# Nanobody designs against EKC/KEOPS complex subunit TPRKB-like

The target was Schistocerca EKC/KEOPS complex subunit TPRKB-like, possibly one domain of it: MFREELDQDSGYSIVLFLVENVRNTPELRKLVISGGLECCIVKPSLIVNPFQVVVAGNKAVISMGRGKMSTRNIYTEILYNLSPTKQISQSLIKFGIDDKEDRILVCVLEKCGEKKAEEVLEKIQGDECPIDQLSKFTDVMLVKKTYKINDSECYSSNILDSVVSRISTKEIVV

Starting nanobody, numbered sequentially: QVQLVESGGGLVQAGGSLRLSCAASGSDLSDFVMGWYRQAPGKQRELVAAITGVEITDYADSVKGRFTLSRDNAKNTVYLQMNSLKPEDTAVYYCNVVLFRGYWGQGTQVTVSS

In silico complex, binder last:
Amino acid sequence: MFREELDQDSGYSIVLFLVENVRNTPELRKLVISGGLECCIVKPSLIVNPFQVVVAGNKAVISMGRGKMSTRNIYTEILYNLSPTKQISQSLIKFGIDDKEDRILVCVLEKCGEKKAEEVLEKIQGDECPIDQLSKFTDVMLVKKTYKINDSECYSSNILDSVVSRISTKEIVV
Amino acid sequence: QVQLVESGGGLVQAGGSLRLSCAASGSDLSDFVMGWYRQAPGKQRELVAAITGVEITDYADSVKGRFTLSRDNAKNTVYLQMNSLKPEDTAVYYCNVVLFRGYWGQGTQVTVSS
């Protein structure tokens, strides 16, 4: 599992893990809605690096601490923050899972001493993958299209930097 | 099991109004983004409007200024006020949790006559 501390004042860490050959995606989606699964579940095809999700997660915990979230649920907020657009429902549809997904990236927020990520993993019927295998699932062309990264930009910069820049500046850019 | 029941549809003349309701049961959906969708005959289902748990709304361009989405979290219910209705608004209307979209109710028919 990938683990990173978020904003120092939030007290949260973010945990990311990959699962492939998922057999119970519809059940997992039901559990999220019922409150039986505390996570967000992201399409790995849109994620180039764990840091992309760290940035979105950090934005969410900062917004929560300031009472300025665009959604009421921290995990919904992370999905919204991953998107380069301010269109909330389209962002959730784009980055959230659907019933057809058998490869998922799972994002869990933990406070010190919590083991919430392991509890979430126990409810997933599939094969956990090392996080360094994320690039196998990434659809680079879809990422470029989604974040509107042109060819000249790809020539002169890292795709991760371009993606993170769009996530970080979304509220500033019209 | 989350269940969503749409109501309030009917036949109305162009320029008229209808108020749709979406009652949820089996889970408290107040923290989730709720959406209204519509499907006209022979067309794909499309998102018309969405509302967050903090009541931030988003509308399709075709309905902006005519449709107003609201929610009553105490009743676990979402409402779509549709004003200045046009024949092209004729469709079956469905509600759902935007993140989920695995359950669709029966929907409610809206028919706008010219």
């Amino acid at each position: 599992m990938f683990r990173e501390e978020l904003d120092q004042d939030s007290g949260y860490s973010i945990v990311l893990f990959l699962v492939e050959n998922v057999r119970n995606t519809p059940e997992l989606r039901k559990l999220v809605i019922s409150g039986g699964l505390e996570c967000c579940i992201v399409k790995p095809s849109l994620i180039v690096n764990p840091f992309q999700v760290v940035v979105a997660g950090n934005k969410a915990v900062i917004s929560m601490g300031r009472g300025k979230m665009s959604t009421r649920n921290i995990y919904t907020e992370i999905l919204y923050n991953l998107s380069p657009t301010k269109q909330i429902s389209q962002s959730l549809i784009k980055f959230g899972i659907d019933d057809k997904e058998d490869r998922i990236l799972v994002c869990v927020l933990e406070k010190c001493g919590e083991k919430k990520a392991e509890e979430v993993l126990e409810k997933i019927q599939g094969d956990e993958c090392p996080i360094d295998q994320l690039s196998k699932f990434t659809d680079v062309m879809l990422v470029k299209k989604t974040y509107k990264i042109n060819d000249s930009e790809c020539y002169s910069s890292n795709i991760l930097d371009s993606v993170v820049s769009r996530i970080s500046t979304k509220e500033i850019v019209v | 099991q989350v269940q969503l029941v749409e109501s309030g549809g009917g036949l109305v003349q162009a320029g008229g109004s209808l108020r749709l309701s979406c009652a949820a049961s089996g889970s408290d959906l107040s923290d989730f983004v709720m959406g209204w969708y519509r499907q006209a005959p022979g067309k794909q289902r499309e998102l018309v409007a969405a509302i967050t748990g903090v009541e931030i709304t988003d509308y399709a361009d075709s309905v902006k200024g005519r449709f107003t989405l609201s929610r009553d979290n105490a009743k676990n219910t979402v409402y779509l006020q549709m004003n200045s209705l046009k024949p092209e608004d004729t469709a079956v209307y469905y509600c759902n949790v935007v993140l989920f979209r695995g359950y669709w109710g029966q929907g409610t028919q809206v028919t706008v006559s010219s």

All structures and binding effects described here were predicted, not measured.

## 1. Binder positions 58 and 101

The first design had glutamate in place of Asp58 (CDR2), which grazed target Gln87, Ile88 and Ser89, and glutamine in place of Arg101 (CDR3), which lay against target Ile93 near Arg29. It was probably a stronger binder than the start and became the baseline. The longer Glu58 hydrogen-bonded to target Ser89 and the Ile88–Ser89 backbone, while Gln101 removed a positive charge beside target Arg29. Either could have helped.

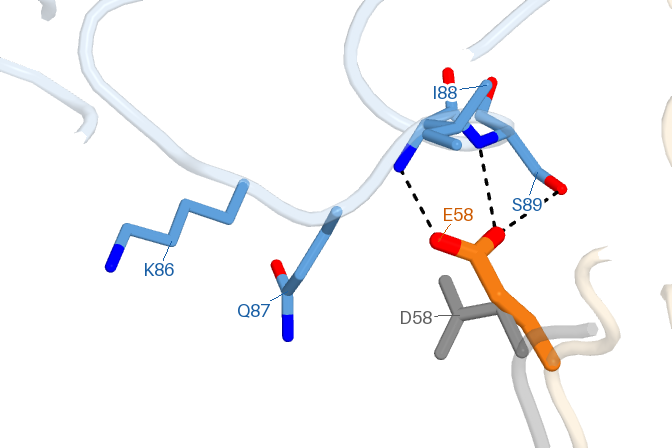
Glutamate in place of Asp58 near target Lys86 to Ser89, with the old side chain gray, the new orange and target residues blue. Throughout, dashed lines are the polar contacts of just the one model drawn; the discussion ignores those that don't recur across predictions.

## 2. Binder position 33

Isoleucine went in place of Val33 (CDR1), which contacted target Leu92. This probably left the binder holding far less tightly. No reliable complex emerged, suggesting little room for an extra carbon.

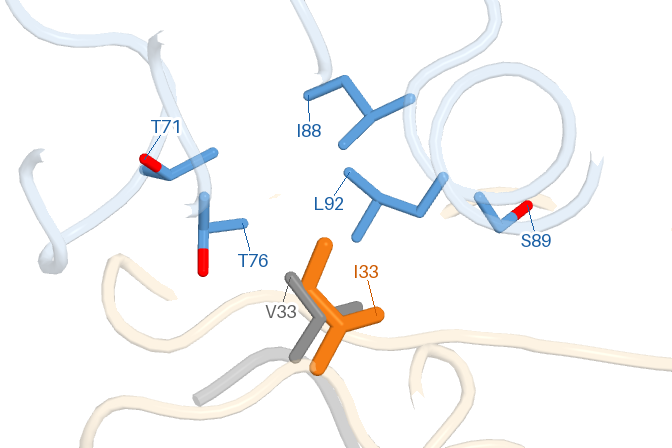
Isoleucine in place of Val33, with target Thr76, Ile88 and Leu92.

## 3. Binder positions 30 and 97

Tryptophan went in place of Ser30 (CDR1), which brushed target Arg72, and asparagine in place of Val97 (CDR3), which rested on target Ile33. According to the model, the pair likely diminished binding greatly. Trp30 lay against Arg72, but polar Asn97 nearly lost Ile33, and binder Ser27 lost its hydrogen bond there. Added bulk or lost hydrophobic contact could have been responsible.

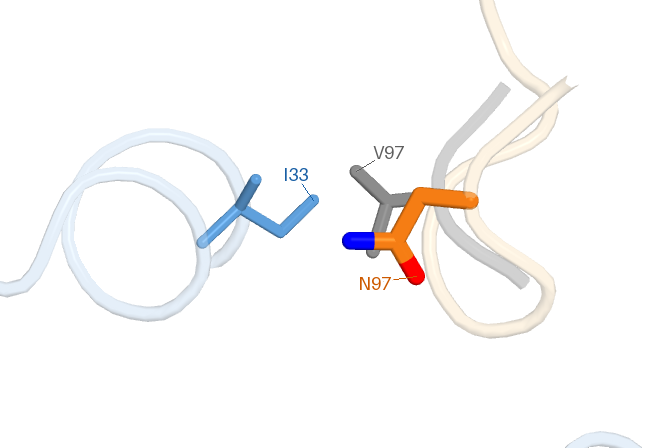
Asparagine in place of Val97, with target Ile33.

## 4. Binder positions 27 and 31

In CDR1, arginine went in place of Ser27, which hydrogen-bonded to the target's Ile33 backbone, and asparagine in place of Asp31, which formed a salt bridge with target Arg72. Predicted affinity came out much lower. Arg27 bonded to the target backbone at Ile33 and Ser34, but neutral Asn31 gave up the salt bridge. Lost charge pairing was a possible, unisolated cause.

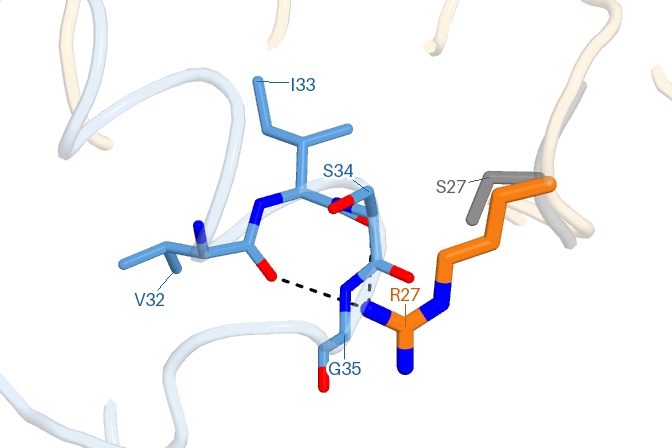
Arginine in place of Ser27, with target Val32 to Gly35.

## 5. Binder positions 56 and 58

In CDR2, glutamine went in place of Ile56, which touched target Ser70, and asparagine in place of Glu58, which bonded to target Ile88 and Ser89. Carrying both, the binder was probably far weaker than the baseline. Its placement was uncertain; losing either isoleucine's hydrophobic surface or glutamate's reach could have mattered.

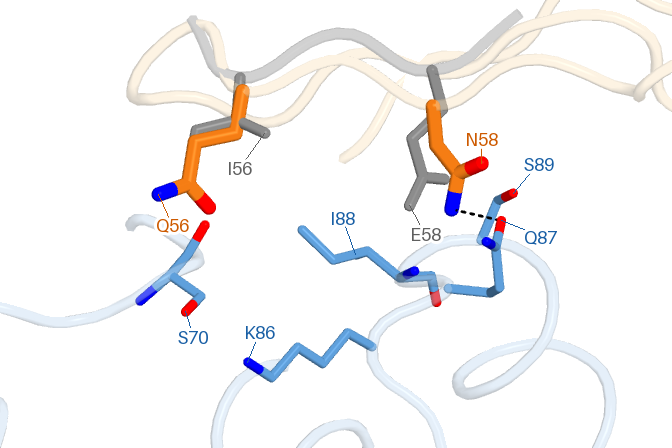
Glutamine in place of Ile56 and asparagine in place of Glu58, with target Ser70 and Lys86 to Ser89.

## 6. Binder positions 31 and 52

Isoleucine went in place of Asp31, the partner of target Arg72, and methionine in place of Thr52 (CDR2), which touched target Ile88 and bonded to the Ser70 backbone. Probably, these left binding much looser. The model found no dependable arrangement. Neither new side chain could reproduce the old polar interaction, and methionine may also have crowded the site.

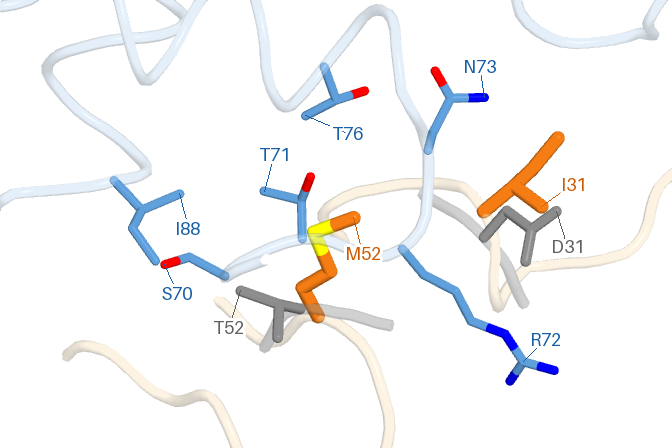
Isoleucine in place of Asp31 and methionine in place of Thr52, overlaid on the earlier pose with target Ser70, Arg72 and Ile88.

## 7. Binder positions 58 and 98

Aspartate returned in place of Glu58, which bonded to target Ile88 and Ser89, and phenylalanine went in place of Val98 (CDR3), which sat against target Ser89, Leu92 and Ile93. From what the model said, binding likely fell sharply. Asp58 kept a bond to Ser89 but none to the backbone, while Phe98 met valine's partners. Shorter reach or greater bulk may have hurt.

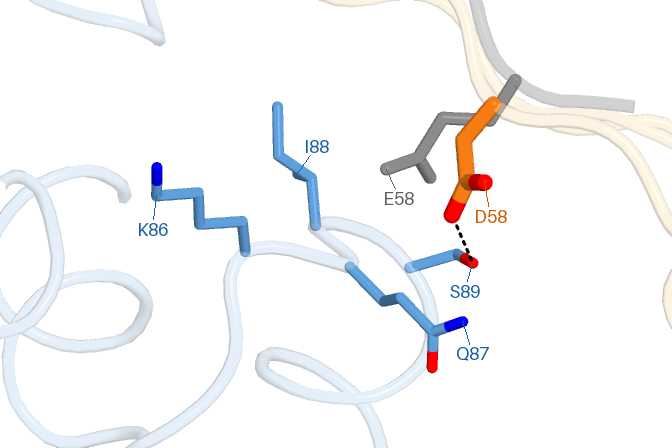
Aspartate in place of Glu58, with target Lys86 to Ser89.

## 8. Binder positions 31 and 32

Tyrosine went in place of both Asp31, paired with target Arg72, and Phe32 (CDR1), which lay on target Val32 and Ile33. It seemed from the prediction that affinity stayed about where it was, and the baseline stood. Tyr31 rested against Arg72, and Tyr32 hydrogen-bonded to the target's Val32 backbone. These contacts may have offset the missing salt bridge.

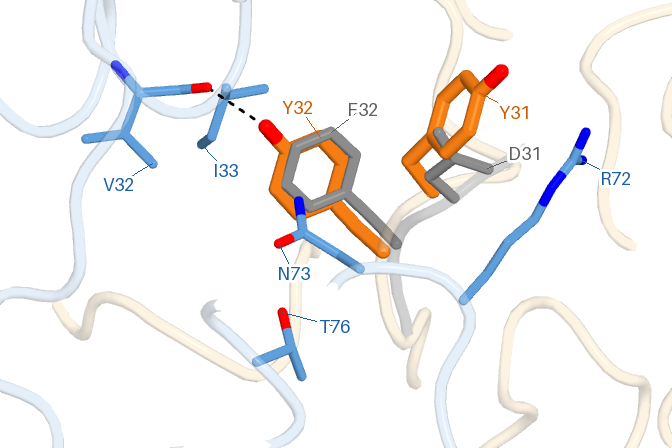
Tyrosine in place of Asp31 and Phe32, with target Val32, Ile33 and Arg72.

## 9. Binder position 99

Valine went in place of Leu99 (CDR3), which contacted target Leu79 and Leu92 and bonded through its backbone to target Arg29. The binder was probably little different in strength from the baseline, which was retained. Val99 lost the bond but still reached both leucines, which perhaps sufficed.

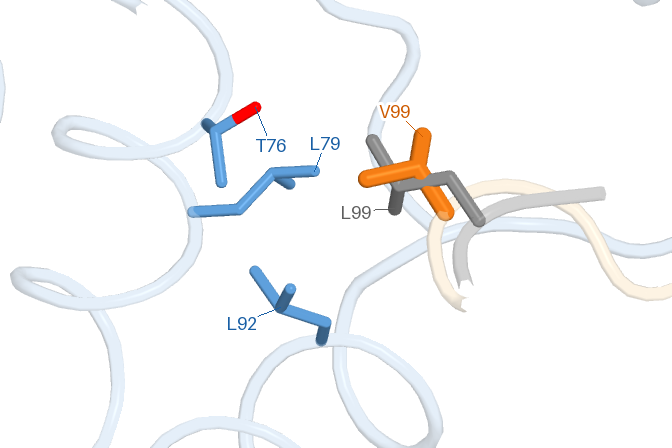
Valine in place of Leu99, with target Thr76, Leu79 and Leu92.

## 10. Binder position 98

Threonine went in place of Val98, which sat against target Ser89, Leu92 and Ile93. This probably left the binder holding more tightly, and it became the baseline. Similar in shape to valine, Thr98 kept the same partners, with no hydrogen bond to the target evident. Elsewhere, binder Val33, Leu47 and Thr52 gained contacts while Glu58, Val97 and Leu99 lost some, leaving no clear explanation.

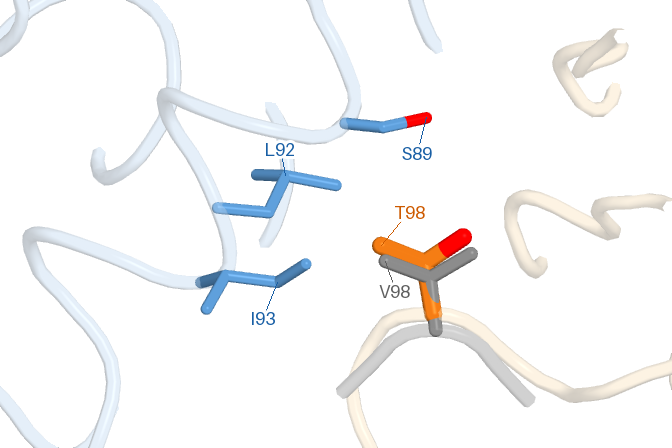
Threonine in place of Val98, with target Ser89, Leu92 and Ile93.

## 11. Binder position 30

Leucine went in place of Ser30, which only skimmed target Arg72. The model indicated a large loss of binding. Leu30 pressed against Arg72, as tryptophan had in design 3. The added contact did not explain the loss, though bulky hydrophobic groups may have disturbed CDR1 here.

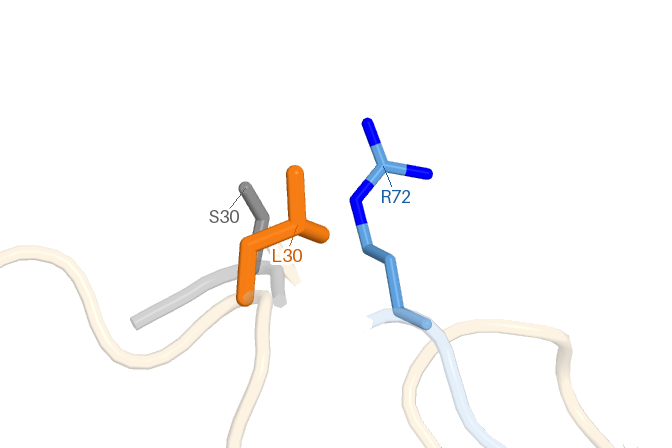
Leucine in place of Ser30, with target Arg72.

## 12. Binder positions 99 and 103

In CDR3, glutamate went in place of Leu99, whose backbone bonded to target Arg29, and glycine in place of Tyr103, which touched and hydrogen-bonded to target Asp99. The pair appeared to raise predicted affinity, and both were carried forward. Glu99 hydrogen-bonded to target Thr76 and lay against Leu79 and Leu92, while Gly103 bonded to target Asp99 through its backbone. Glutamate may have suited this mixed surface with its hydrocarbon stem and polar tip, but neither substitution was tested alone.

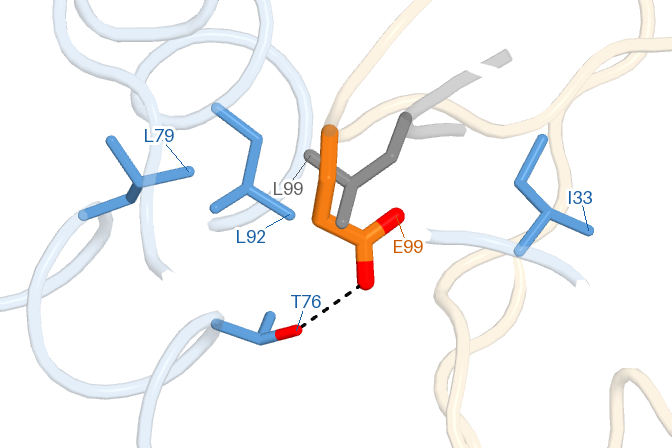
Glutamate in place of Leu99, with target Thr76, Leu79 and Leu92.

## 13. Binder positions 96 and 103

In CDR3, tyrosine went in place of Asn96, which hydrogen-bonded to target Arg29, and serine in place of Gly103, whose backbone bonded to target Asp99. With both, the binder was probably much weaker than the baseline. Tyr96 made no consistent target contact, and Ser103 merely brushed Arg29. Both hydrogen bonds vanished, perhaps because the loop was displaced.

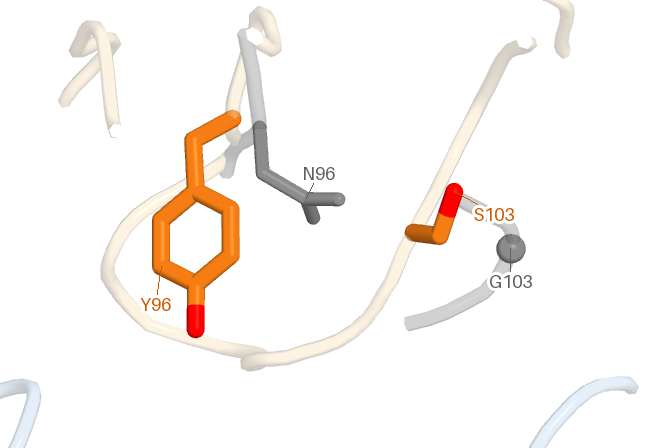
Tyrosine in place of Asn96 and serine in place of Gly103, with the old binder overlaid on the new pose.

## 14. Binder position 103

Serine alone went in place of Gly103, the backbone partner of target Asp99. Probably, this left binding less tight. Ser103 kept that bond, but binder Gly102 lost its backbone bond to target Arg29, suggesting that the loop relied on glycine's flexibility. The larger drop in design 13 implied an added cost from Tyr96.

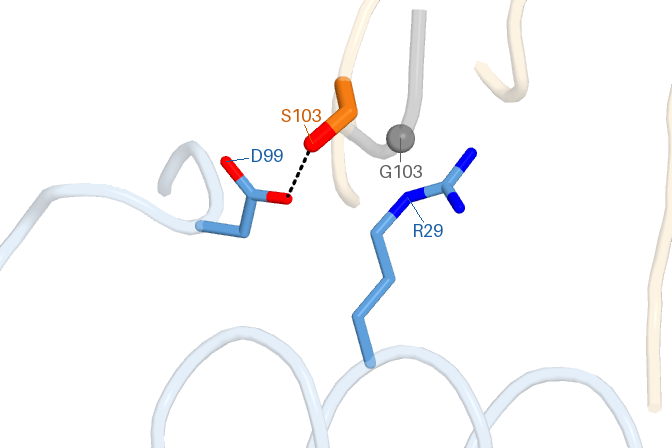
Serine in place of Gly103, with target Arg29 and Asp99.

## 15. Binder positions 33 and 99

Leucine went in place of Val33, which touched target Leu92, and tryptophan in place of Glu99, which met target Thr76, Leu79 and Leu92. By the model's account, these likely weakened binding severely. No trustworthy complex formed. Enlarging both residues beside Leu92 may have caused crowding, consistent with design 2.

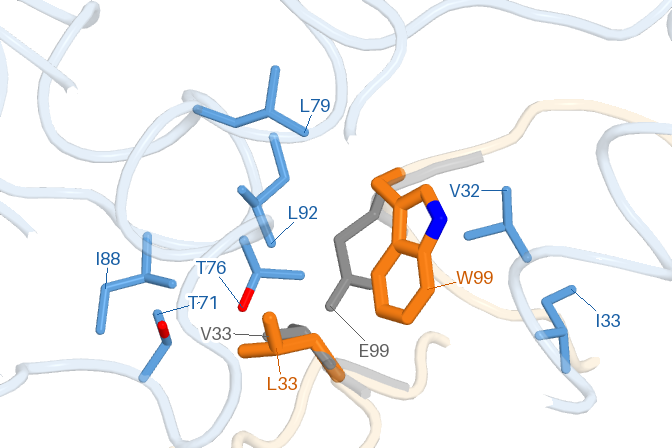
Leucine in place of Val33 and tryptophan in place of Glu99, with target Thr76, Leu79, Ile88 and Leu92.

## 16. Binder position 100

Glutamate went in place of Phe100 (CDR3), which nestled among target Thr25, Leu28, Arg29, Val32, Ile41, Ile97, Asp98 and Asp99. This seemed to leave predicted affinity far lower. The binder had no well-defined position, plausibly because a carboxylate suited neither the hydrophobic lining nor the nearby aspartates.

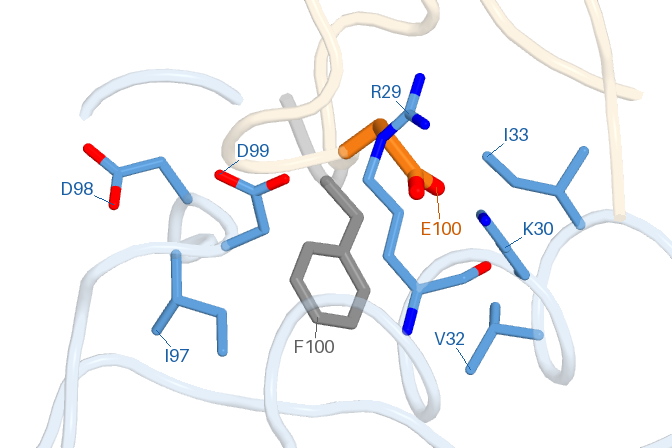
Glutamate in place of Phe100, overlaid on the earlier pose with target Arg29, Val32 and Ile97 to Asp99.

## 17. Binder positions 27 and 103

Asparagine went in place of both Ser27, which bonded to the target's Ile33 backbone, and Gly103, which bonded to target Asp99. The result was probably a weaker binder than the baseline. Asn27 touched target Ile33 and Ser34 without a hydrogen bond, and Asn103 scarcely reached Asp99. Binder Gly102 again lost its bond to target Arg29, so losing glycine may have contributed.

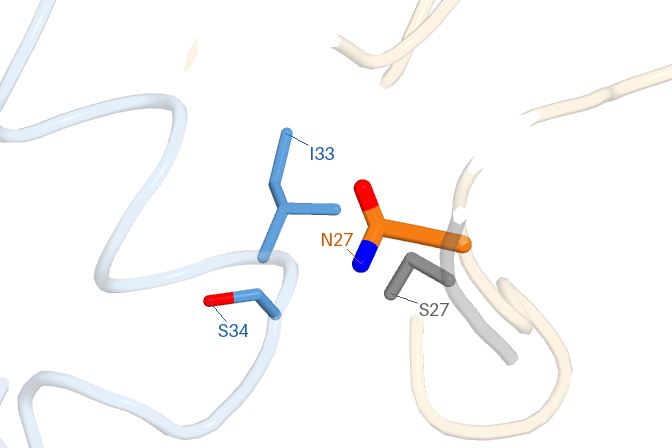
Asparagine in place of Ser27, with target Ile33 and Ser34.

## The resulting binder and what the target favored

Design 12 was best overall, with a confidently modelled interface and far stronger predicted binding than the start. It carried Glu58, Thr98, Glu99, Gln101 and Gly103.

Final sequence: QVQLVESGGGLVQAGGSLRLSCAASGSDLSDFVMGWYRQAPGKQRELVAAITGVEITEYADSVKGRFTLSRDNAKNTVYLQMNSLKPEDTAVYYCNVTEFQGGWGQGTQVTVSS

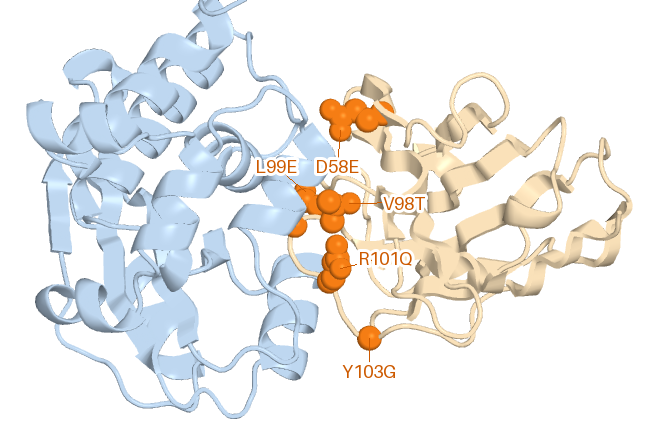
The final complex, with the target pale blue, the binder pale orange and changed side chains as orange spheres.

The predictions favored a binder anchored by CDR3, with aromatic Phe100 in the pocket around target Leu28, Val32, Ile41 and Ile97. Flexible Gly103 accompanied backbone bonds to target Arg29 and Asp99. Near target Leu92, they favored compact side chains: valine at binder position 33 and threonine at 98.

Evidence from paired substitutions was less certain, but supported glutamate at binder position 58 for the target's Ile88–Ser89 backbone, glutamate at 99 for target Thr76, and Asn96 and neutral Gln101 near target Arg29. Binder Asp31 paired with target Arg72, although that salt bridge was dispensable in the double-tyrosine design.

The predictions argued against enlarging binder Ser30 or Val33, adding a side chain at 103, or putting a negative charge at 100.